The target is a transcriptional regulator from Acidithiobacillus, or possibly one domain of it. The site is a largely helical surface with an adjoining loop rich in alanine and glycine, and the binder is an antibody Fv, a pair of heavy-chain and light-chain variable domains.

Target sequence: MNLISYLDEFGNSALAQALGVTPSLISQWKTGRRNISPESAIRIERATAGAVTRAELRPDIFGPLGGIRDQGAV

Starting design: VH: QVQLVESGGGLVKPGGSLRLSCAASGFISSNPYSNWVRQAPGKGLEWVGRIGSKASGYTTDHAAPVKGRFAISRDDSENTLYLQMNSLKTEDTAVYYCTTDTTIVRNGEILTLWVWGQGTMVTVSS VL: DIQMTQSPSSLSASVGDRVTITCRAGQSVYKELNWYQQKPGKAPKLLIYAVDNLESGVPSRFSGSGSGTDFTLTISSLQREDFATYYCQQDVYGLSFGGGTKVEIK

Structure prediction before any mutation:
Amino acid sequence: MNLISYLDEFGNSALAQALGVTPSLISQWKTGRRNISPESAIRIERATAGAVTRAELRPDIFGPLGGIRDQGAV
Amino acid sequence: QVQLVESGGGLVKPGGSLRLSCAASGFISSNPYSNWVRQAPGKGLEWVGRIGSKASGYTTDHAAPVKGRFAISRDDSENTLYLQMNSLKTEDTAVYYCTTDTTIVRNGEILTLWVWGQGTMVTVSS
Amino acid sequence: DIQMTQSPSSLSASVGDRVTITCRAGQSVYKELNWYQQKPGKAPKLLIYAVDNLESGVPSRFSGSGSGTDFTLTISSLQREDFATYYCQQDVYGLSFGGGTKVEIK
Repeated sequence: MNLISYLDEFGNSALAQALGVTPSLISQWKTGRRNISPESAIRIERATAGAVTRAELRPDIFGPLGGIRDQGAV
Repeated sequence: QVQLVESGGGLVKPGGSLRLSCAASGFISSNPYSNWVRQAPGKGLEWVGRIGSKASGYTTDHAAPVKGRFAISRDDSENTLYLQMNSLKTEDTAVYYCTTDTTIVRNGEILTLWVWGQGTMVTVSS
Repeated sequence: DIQMTQSPSSLSASVGDRVTITCRAGQSVYKELNWYQQKPGKAPKLLIYAVDNLESGVPSRFSGSGSGTDFTLTISSLQREDFATYYCQQDVYGLSFGGGTKVEIK
């Protein structure tokens, strides 16, 4: 599921507490006002038990083309 | 604390099939991923595939050498992970481990720890 | 499907020696790098998680360092029970392992 659907079902405060971040940061991620770092994408996936994946949050880094590009960039 | 026990290994001829089980003695339904990893005699560890939690929709992914031949499933009501192996080849000979991640929080960090079973031996020989 | 290059593939050392094992990832795995010890006929045993955190019951002679693509496992004073094979493992881009380092008694 995407982050927005997850937060609509389970709430911003629960995820903020699980991640040790502010609810304001969760709101900024939800609205797209702040980019989700690769490290935060990994932590979100873990905290959501895989419901929201790192590849969905950062397809440019964790998507198939991100990994393939690094292997072929030599 | 989750403990994992693999079973169902044995001797099988090339082209045959075998089903491995991984029984958990703890609750695994909330774990994000469960994996099968194999180790050929005298060789290193090789990832075989994974299955996600119920929250992820039980999504699966497999290593290229086994894709289309192996299938991972889980039964959360029985706390059991399965590996169905079809069209077995001699190069599939290995000890097969199940492993699952556990999420912990330490010093504000969300970390993964991997729990391993003791393995079950699969020998594919003519 | 990320390449993990582990060096050396084997080494011989004496009790009391300082041993260093390196692991290089084909692309950044951030701090998501674990180290395992495996003895013959046994499952891998977690030593170090998230680069530099010792698992419970692991002796303080084991340490880890690095970030991004380059990581090191160090045994400060090798003991007889440390002769084993060591693997690095990443879980950022699927689950993959280094080729292993066999530590043998000299």

Residues are numbered sequentially along each chain, not by an antibody numbering scheme. Every structure and every effect on binding described here is computed, with nothing measured in a lab. Each mutant is made from the best design so far, called the template, and compared with it.

Does heavy-chain Asn31→Ile + Pro32→Leu + Ser53→Thr strengthen binding? No, predicted binding stays about the same, and the starting design remains the template. In CDR-H1, position 31 has no lasting contact either way, and Leu32 rests against target Ala49 as proline did. In CDR-H2, Ser53 hydrogen-bonds to that alanine's backbone, whereas threonine only grazes the residue. The antibody shifts and heavy-chain Ile110 leaves target Leu19, with no evident net cost.

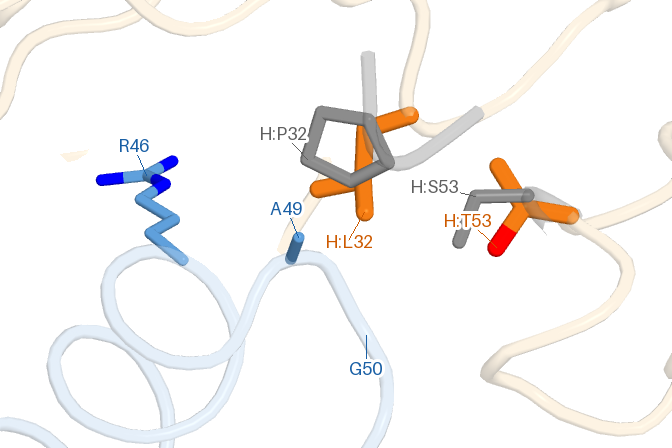
Heavy-chain Pro32→Leu + Ser53→Thr near target Arg46, Ala49 and Gly50, with old side chains gray, new ones orange and target residues blue. Each close-up shows one of several predicted models, with close polar atoms joined by dashes; the text counts only contacts that most of the models share.

True or false: heavy-chain Ser56→Glu + light-chain Val92→Met + light-chain Tyr93→Phe would boost affinity? False; predicted affinity goes down. In the template, Ser56 of CDR-H2 lies against target Gly50. In CDR-L3, Val92 touches target Ile42 and Phe62 and makes a backbone hydrogen bond to target Arg54, while Tyr93 also meets Phe62. The mutant cannot be placed reliably on the target, and no single edit can be blamed.

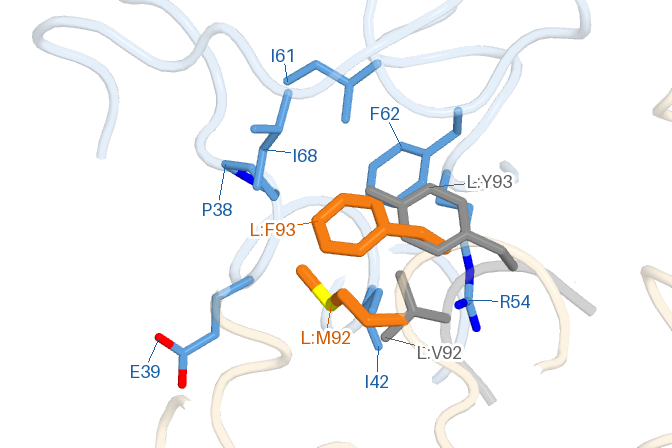
Light-chain Val92→Met + Tyr93→Phe, with target residues including Ile42, Arg54 and Phe62.

Is heavy-chain Ser53→Asp + Ser56→Val + Leu111→Phe beneficial, detrimental or neutral? Detrimental, according to the prediction. The serines normally meet the target loop at Ala49 and Gly50, while Leu111 in CDR-H3 has no regular partner. Aspartate might be a poor match for exposed backbone oxygens, but with combined edits and no dependable bound structure, that is only a guess.

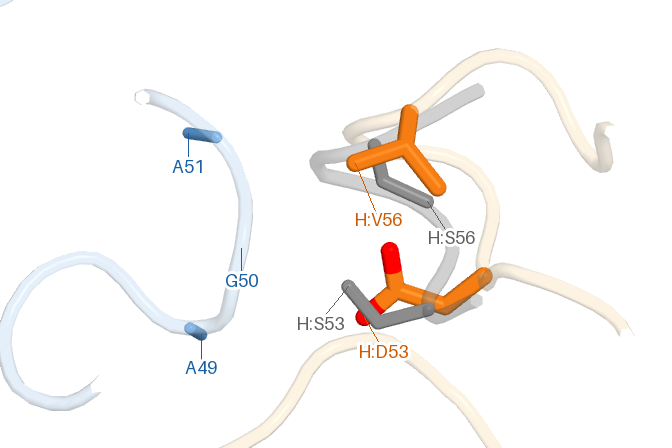
Heavy-chain Ser53→Asp + Ser56→Val, laid onto the template's pose beside target Ala49, Gly50 and Ala51.

Does heavy-chain Ser56→Arg on its own strengthen binding? No, modelled binding gets weaker. Serine fits against target Gly50, but with arginine the antibody finds no convincing position. A long, charged side chain may be hard to accommodate so near the target's backbone.

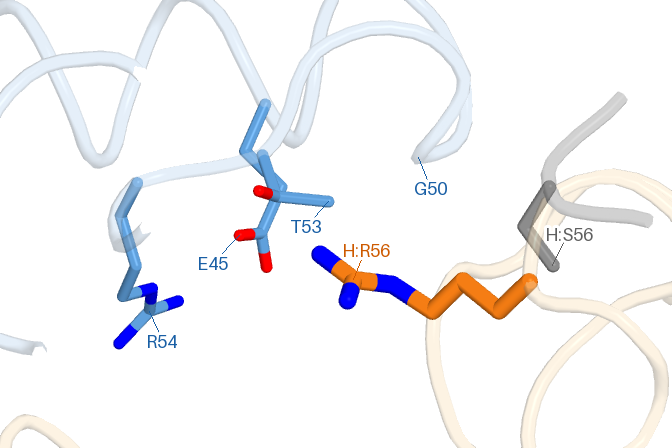
Heavy-chain Ser56→Arg with target Glu45, Gly50, Thr53 and Arg54.

True or false: heavy-chain Ile110→Leu would raise affinity? False; computed affinity stays level, and the edit is dropped. Isoleucine at this CDR-H3 position touches target Ala18, Leu19 and Arg46, while leucine touches target Ala47 instead. These equally sized hydrophobic side chains branch at different points and seem to find comparable fits.

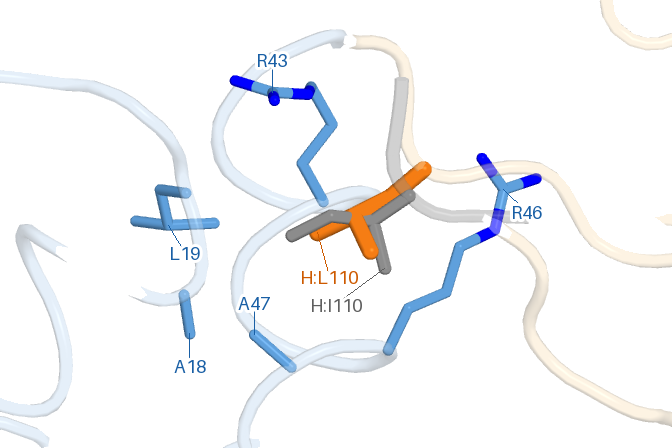
Heavy-chain Ile110→Leu among target Ala18, Leu19, Arg46 and Ala47.

Which describes heavy-chain Ser56→Asn: beneficial, detrimental or neutral? Beneficial, with a large predicted gain, and this mutant becomes the template. Asparagine keeps the contact with target Gly50 and adds a hydrogen bond to its backbone, while neighboring heavy-chain Ala55 settles against target Ala49. Glycine has no side chain to shield its backbone, and asparagine's amide, which extends a little farther than serine's hydroxyl, probably has the reach to take advantage.

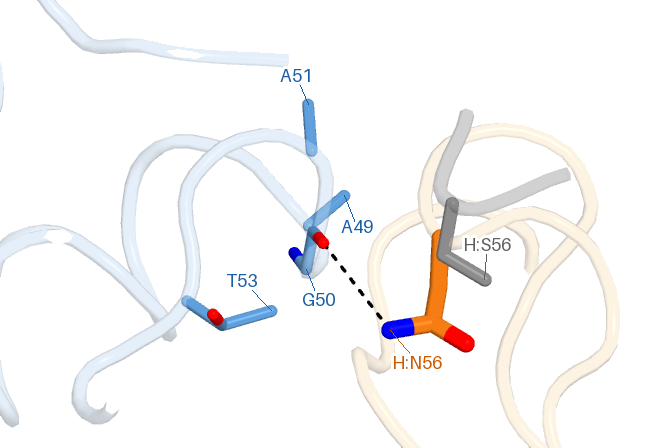
Heavy-chain Ser56→Asn beside target Ala49, Gly50, Ala51 and Thr53.

Does light-chain Val92→Pro tighten binding? No, binding is expected to stay about the same, so valine stays. Proline still touches target Ile42 but gives up target Phe62 and the backbone hydrogen bond to target Arg54. As the antibody shifts, light-chain Asp91 gains a salt bridge to Arg54, heavy-chain Thr112 moves against target Arg46, and heavy-chain Tyr33 loses its packing with target Glu45. The gains and losses appear to cancel.

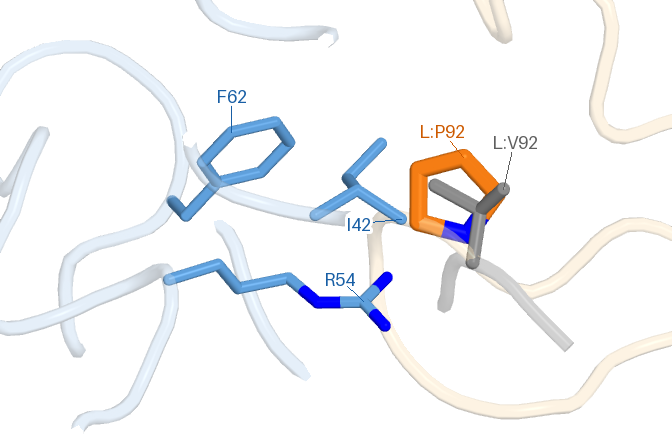
Light-chain Val92→Pro with target Ile42, Arg54 and Phe62.

True or false: light-chain Glu32→Pro would boost affinity? False; predicted affinity falls sharply. Either residue at this CDR-L1 position touches target Ile42, but only glutamate forms a salt bridge with target Arg46. Nearby, light-chain Tyr30 also loses touch with target Glu39. The missing charge pair is the likeliest cause, though proline's constrained backbone may disturb the loop as well.

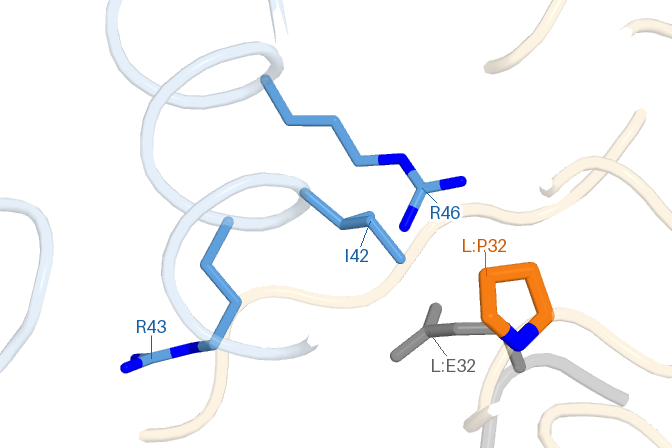
Light-chain Glu32→Pro next to target Ile42, Arg43 and Arg46.

Would you call heavy-chain Thr103→Tyr beneficial, detrimental or neutral? Neutral in the prediction, so the template is unchanged. Threonine in CDR-H3 only brushes target Arg46, whereas tyrosine lies against it and forms a hydrogen bond. The added contacts bring no clear benefit, perhaps because light-chain Glu32 and Asp91 already supply this arginine with polar partners.

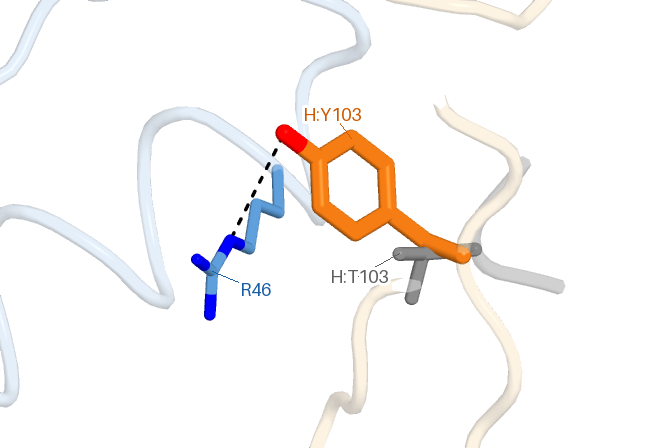
Heavy-chain Thr103→Tyr beside target Arg46.

Does heavy-chain Asn31→Gly strengthen binding? Yes, predicted binding improves, and Gly31 joins Asn56 in the template. Position 31 hardly reaches target Ala49 before or after, so its own contacts don't explain the gain. Elsewhere, heavy-chain Pro32 now nestles against target Glu45 and Gly50, and heavy-chain Ile110 adds a backbone hydrogen bond to target Arg46. Glycine's backbone freedom may let CDR-H1 seat the neighboring proline more snugly.

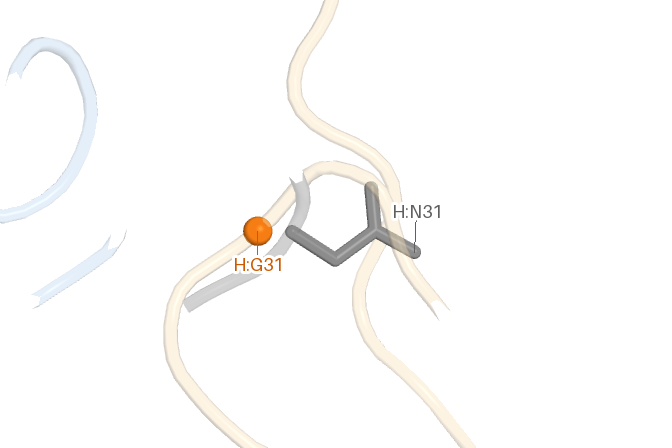
Heavy-chain Asn31→Gly, with no target residue close enough to be drawn.

True or false: heavy-chain Tyr33→Lys + Thr103→Asp + Ile110→Asn would increase affinity? False; modelled affinity drops steeply. In the template, Tyr33 of CDR-H1 leans on target Glu45 and hydrogen-bonds to it, Thr103 now touches target Arg46, and Ile110 meets target Leu19 and Arg46. Lysine near a glutamate and aspartate near an arginine look complementary on paper, yet no trustworthy bound arrangement emerges. Lost packing could be responsible, but the edits' effects cannot be separated.

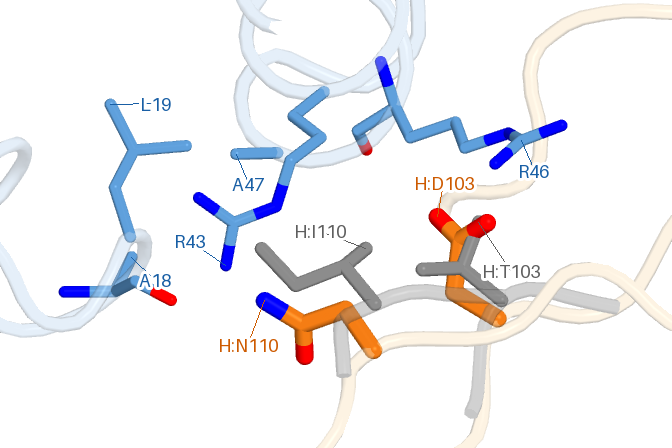
Heavy-chain Thr103→Asp + Ile110→Asn, laid onto the template's pose near target Leu19, Arg43 and Arg46.

Is heavy-chain Asn56→Ser beneficial, detrimental or neutral? Detrimental, by a wide predicted margin. The restored serine still touches target Gly50 but lacks the hydrogen bond to its backbone, and heavy-chain Pro32 loses contact with target Arg46. This reversal suggests that the amide's bond remains important with heavy-chain Gly31 in place.

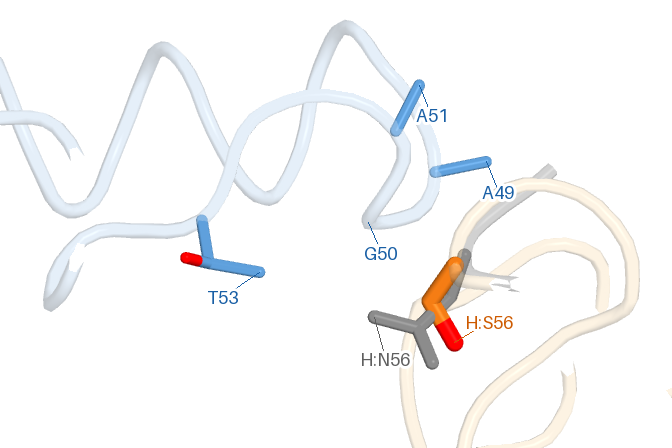
Heavy-chain Asn56→Ser with target Ala49, Gly50, Ala51 and Thr53.

Does light-chain Tyr30→Gly make binding stronger? No, it is predicted to get weaker. This CDR-L1 tyrosine covers target Pro38 and Glu39, while glycine holds no lasting contact and the antibody shifts. The ring probably helps brace the light chain against this helix.

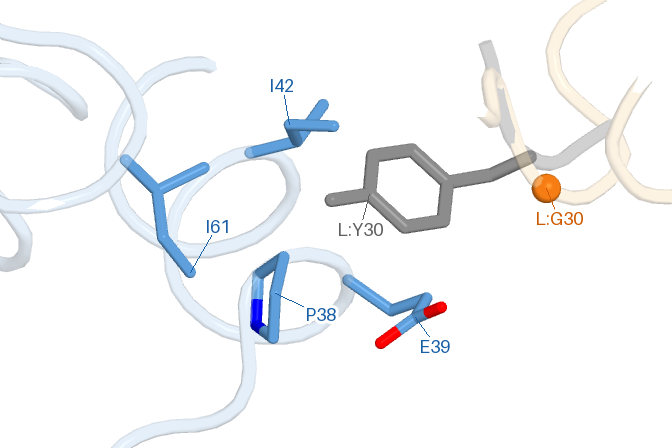
Light-chain Tyr30→Gly near target Pro38, Glu39, Ile42 and Ile61.

True or false: heavy-chain Asn56→Ile would boost affinity? False; computed affinity is far lower. Isoleucine still meets target Gly50, but its side chain cannot hydrogen-bond. Heavy-chain Pro32 also comes away from target Ala49 and Gly50, and heavy-chain Tyr33 loses its hydrogen bond to target Glu45. Filling the space is apparently no substitute for a well-placed polar group.

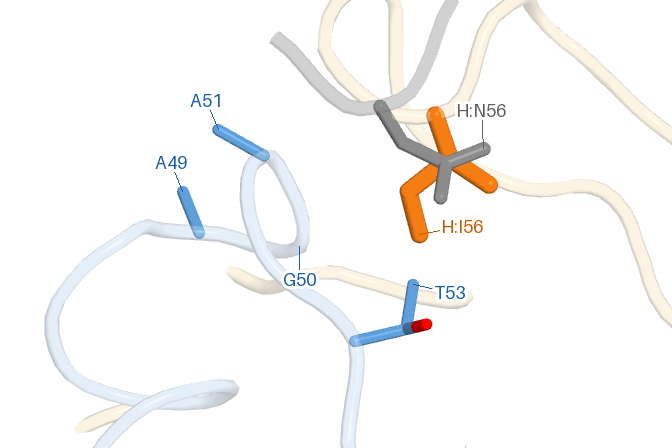
Heavy-chain Asn56→Ile beside target Ala49, Gly50, Ala51 and Thr53.

Which fits light-chain Tyr30→Phe: beneficial, detrimental or neutral? Neutral, as modelled, and the template keeps tyrosine. Phenylalanine preserves the contacts with target Pro38 and Glu39 and also reaches target Ile42. Set beside the glycine mutant, this implies that the ring matters and the hydroxyl is dispensable.

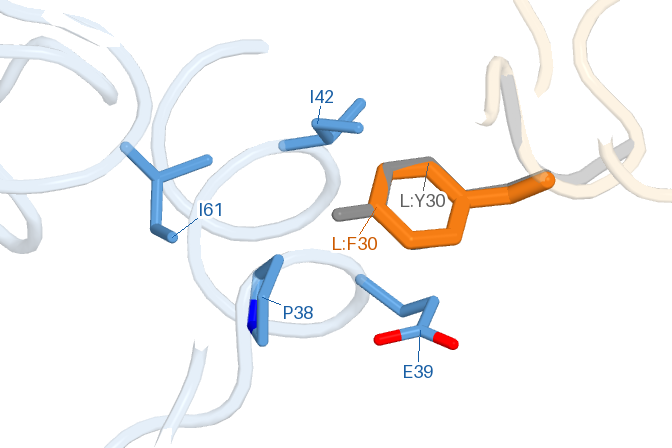
Light-chain Tyr30→Phe near target Pro38, Glu39, Ile42 and Ile61.

Does heavy-chain Thr103→Ile + Ile110→Asp + Trp114→Asn strengthen binding? Yes, predicted binding is stronger, and all three CDR-H3 edits enter the template. Asp110 trades isoleucine's contacts with target Leu19 and Arg46 for a salt bridge to target Arg43, while heavy-chain Val105 takes up packing against Leu19, Arg43 and Arg46. Ile103 touches target Arg46 as threonine did, and position 114 has no stable contact either way. Heavy-chain Thr112 loses its hydrogen bond to Arg46, and heavy-chain Ala55 leaves target Ala49. The loop seems to gain a charge pair while keeping the hydrophobic patch covered, though no edit can be credited alone.

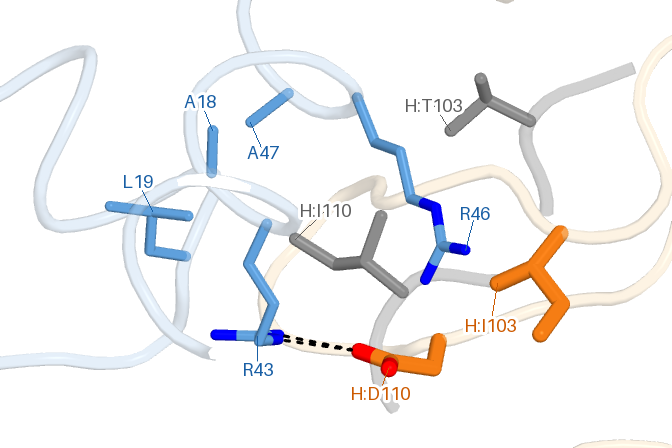
Heavy-chain Thr103→Ile + Ile110→Asp among target Leu19, Arg43 and Arg46.

That mutant is the best design overall, with a confidently modelled interface and far better predicted binding than the start. It carries heavy-chain Asn31→Gly + Ser56→Asn + Thr103→Ile + Ile110→Asp + Trp114→Asn and an unchanged light chain.

Final design: VH: QVQLVESGGGLVKPGGSLRLSCAASGFISSGPYSNWVRQAPGKGLEWVGRIGSKANGYTTDHAAPVKGRFAISRDDSENTLYLQMNSLKTEDTAVYYCTTDTIIVRNGEDLTLNVWGQGTMVTVSS VL: DIQMTQSPSSLSASVGDRVTITCRAGQSVYKELNWYQQKPGKAPKLLIYAVDNLESGVPSRFSGSGSGTDFTLTISSLQREDFATYYCQQDVYGLSFGGGTKVEIK

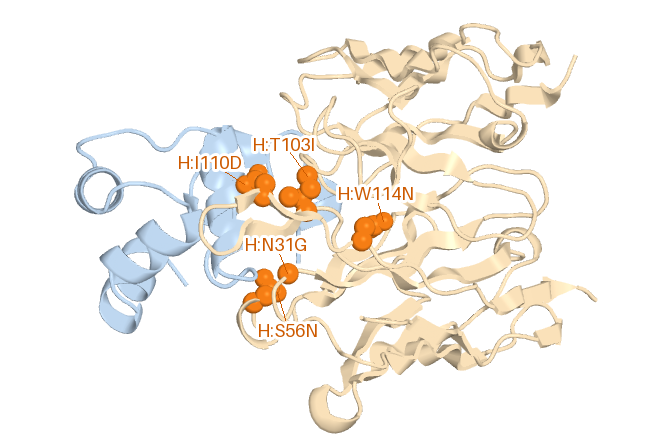
The whole final complex, with the target pale blue, the binder pale orange and side chains that differ from the start as orange spheres.

What the predictions favor most clearly is a short amide at heavy-chain 56, hydrogen-bonded to the backbone of target Gly50. Serine and isoleucine fall far short of asparagine there, and arginine does worse than serine. They also favor glycine at heavy-chain 31, beside a Pro32 that fits against the target. Heavy-chain Tyr33 and Ser53 add hydrogen bonds to target Glu45 and the Ala49 backbone, though neither is tested alone.

On the helical surface, the predictions favor acidic partners for the target's arginines: light-chain Glu32 and Asp91 for Arg46, and heavy-chain Asp110 for Arg43. That last pairing is supported only alongside heavy-chain Ile103 and Asn114, with Val105 covering target Leu19. Light-chain 30 does well with an aromatic ring, either tyrosine or phenylalanine, over target Pro38 and Glu39. Light-chain Val92 and Tyr93 cover the hydrophobic target residues Ile42, Ile61 and Phe62, and proline is tolerated at 92.

The changes to avoid, on these predictions, are losing the amide at heavy-chain 56, replacing light-chain Glu32 with proline, and stripping the ring from light-chain 30.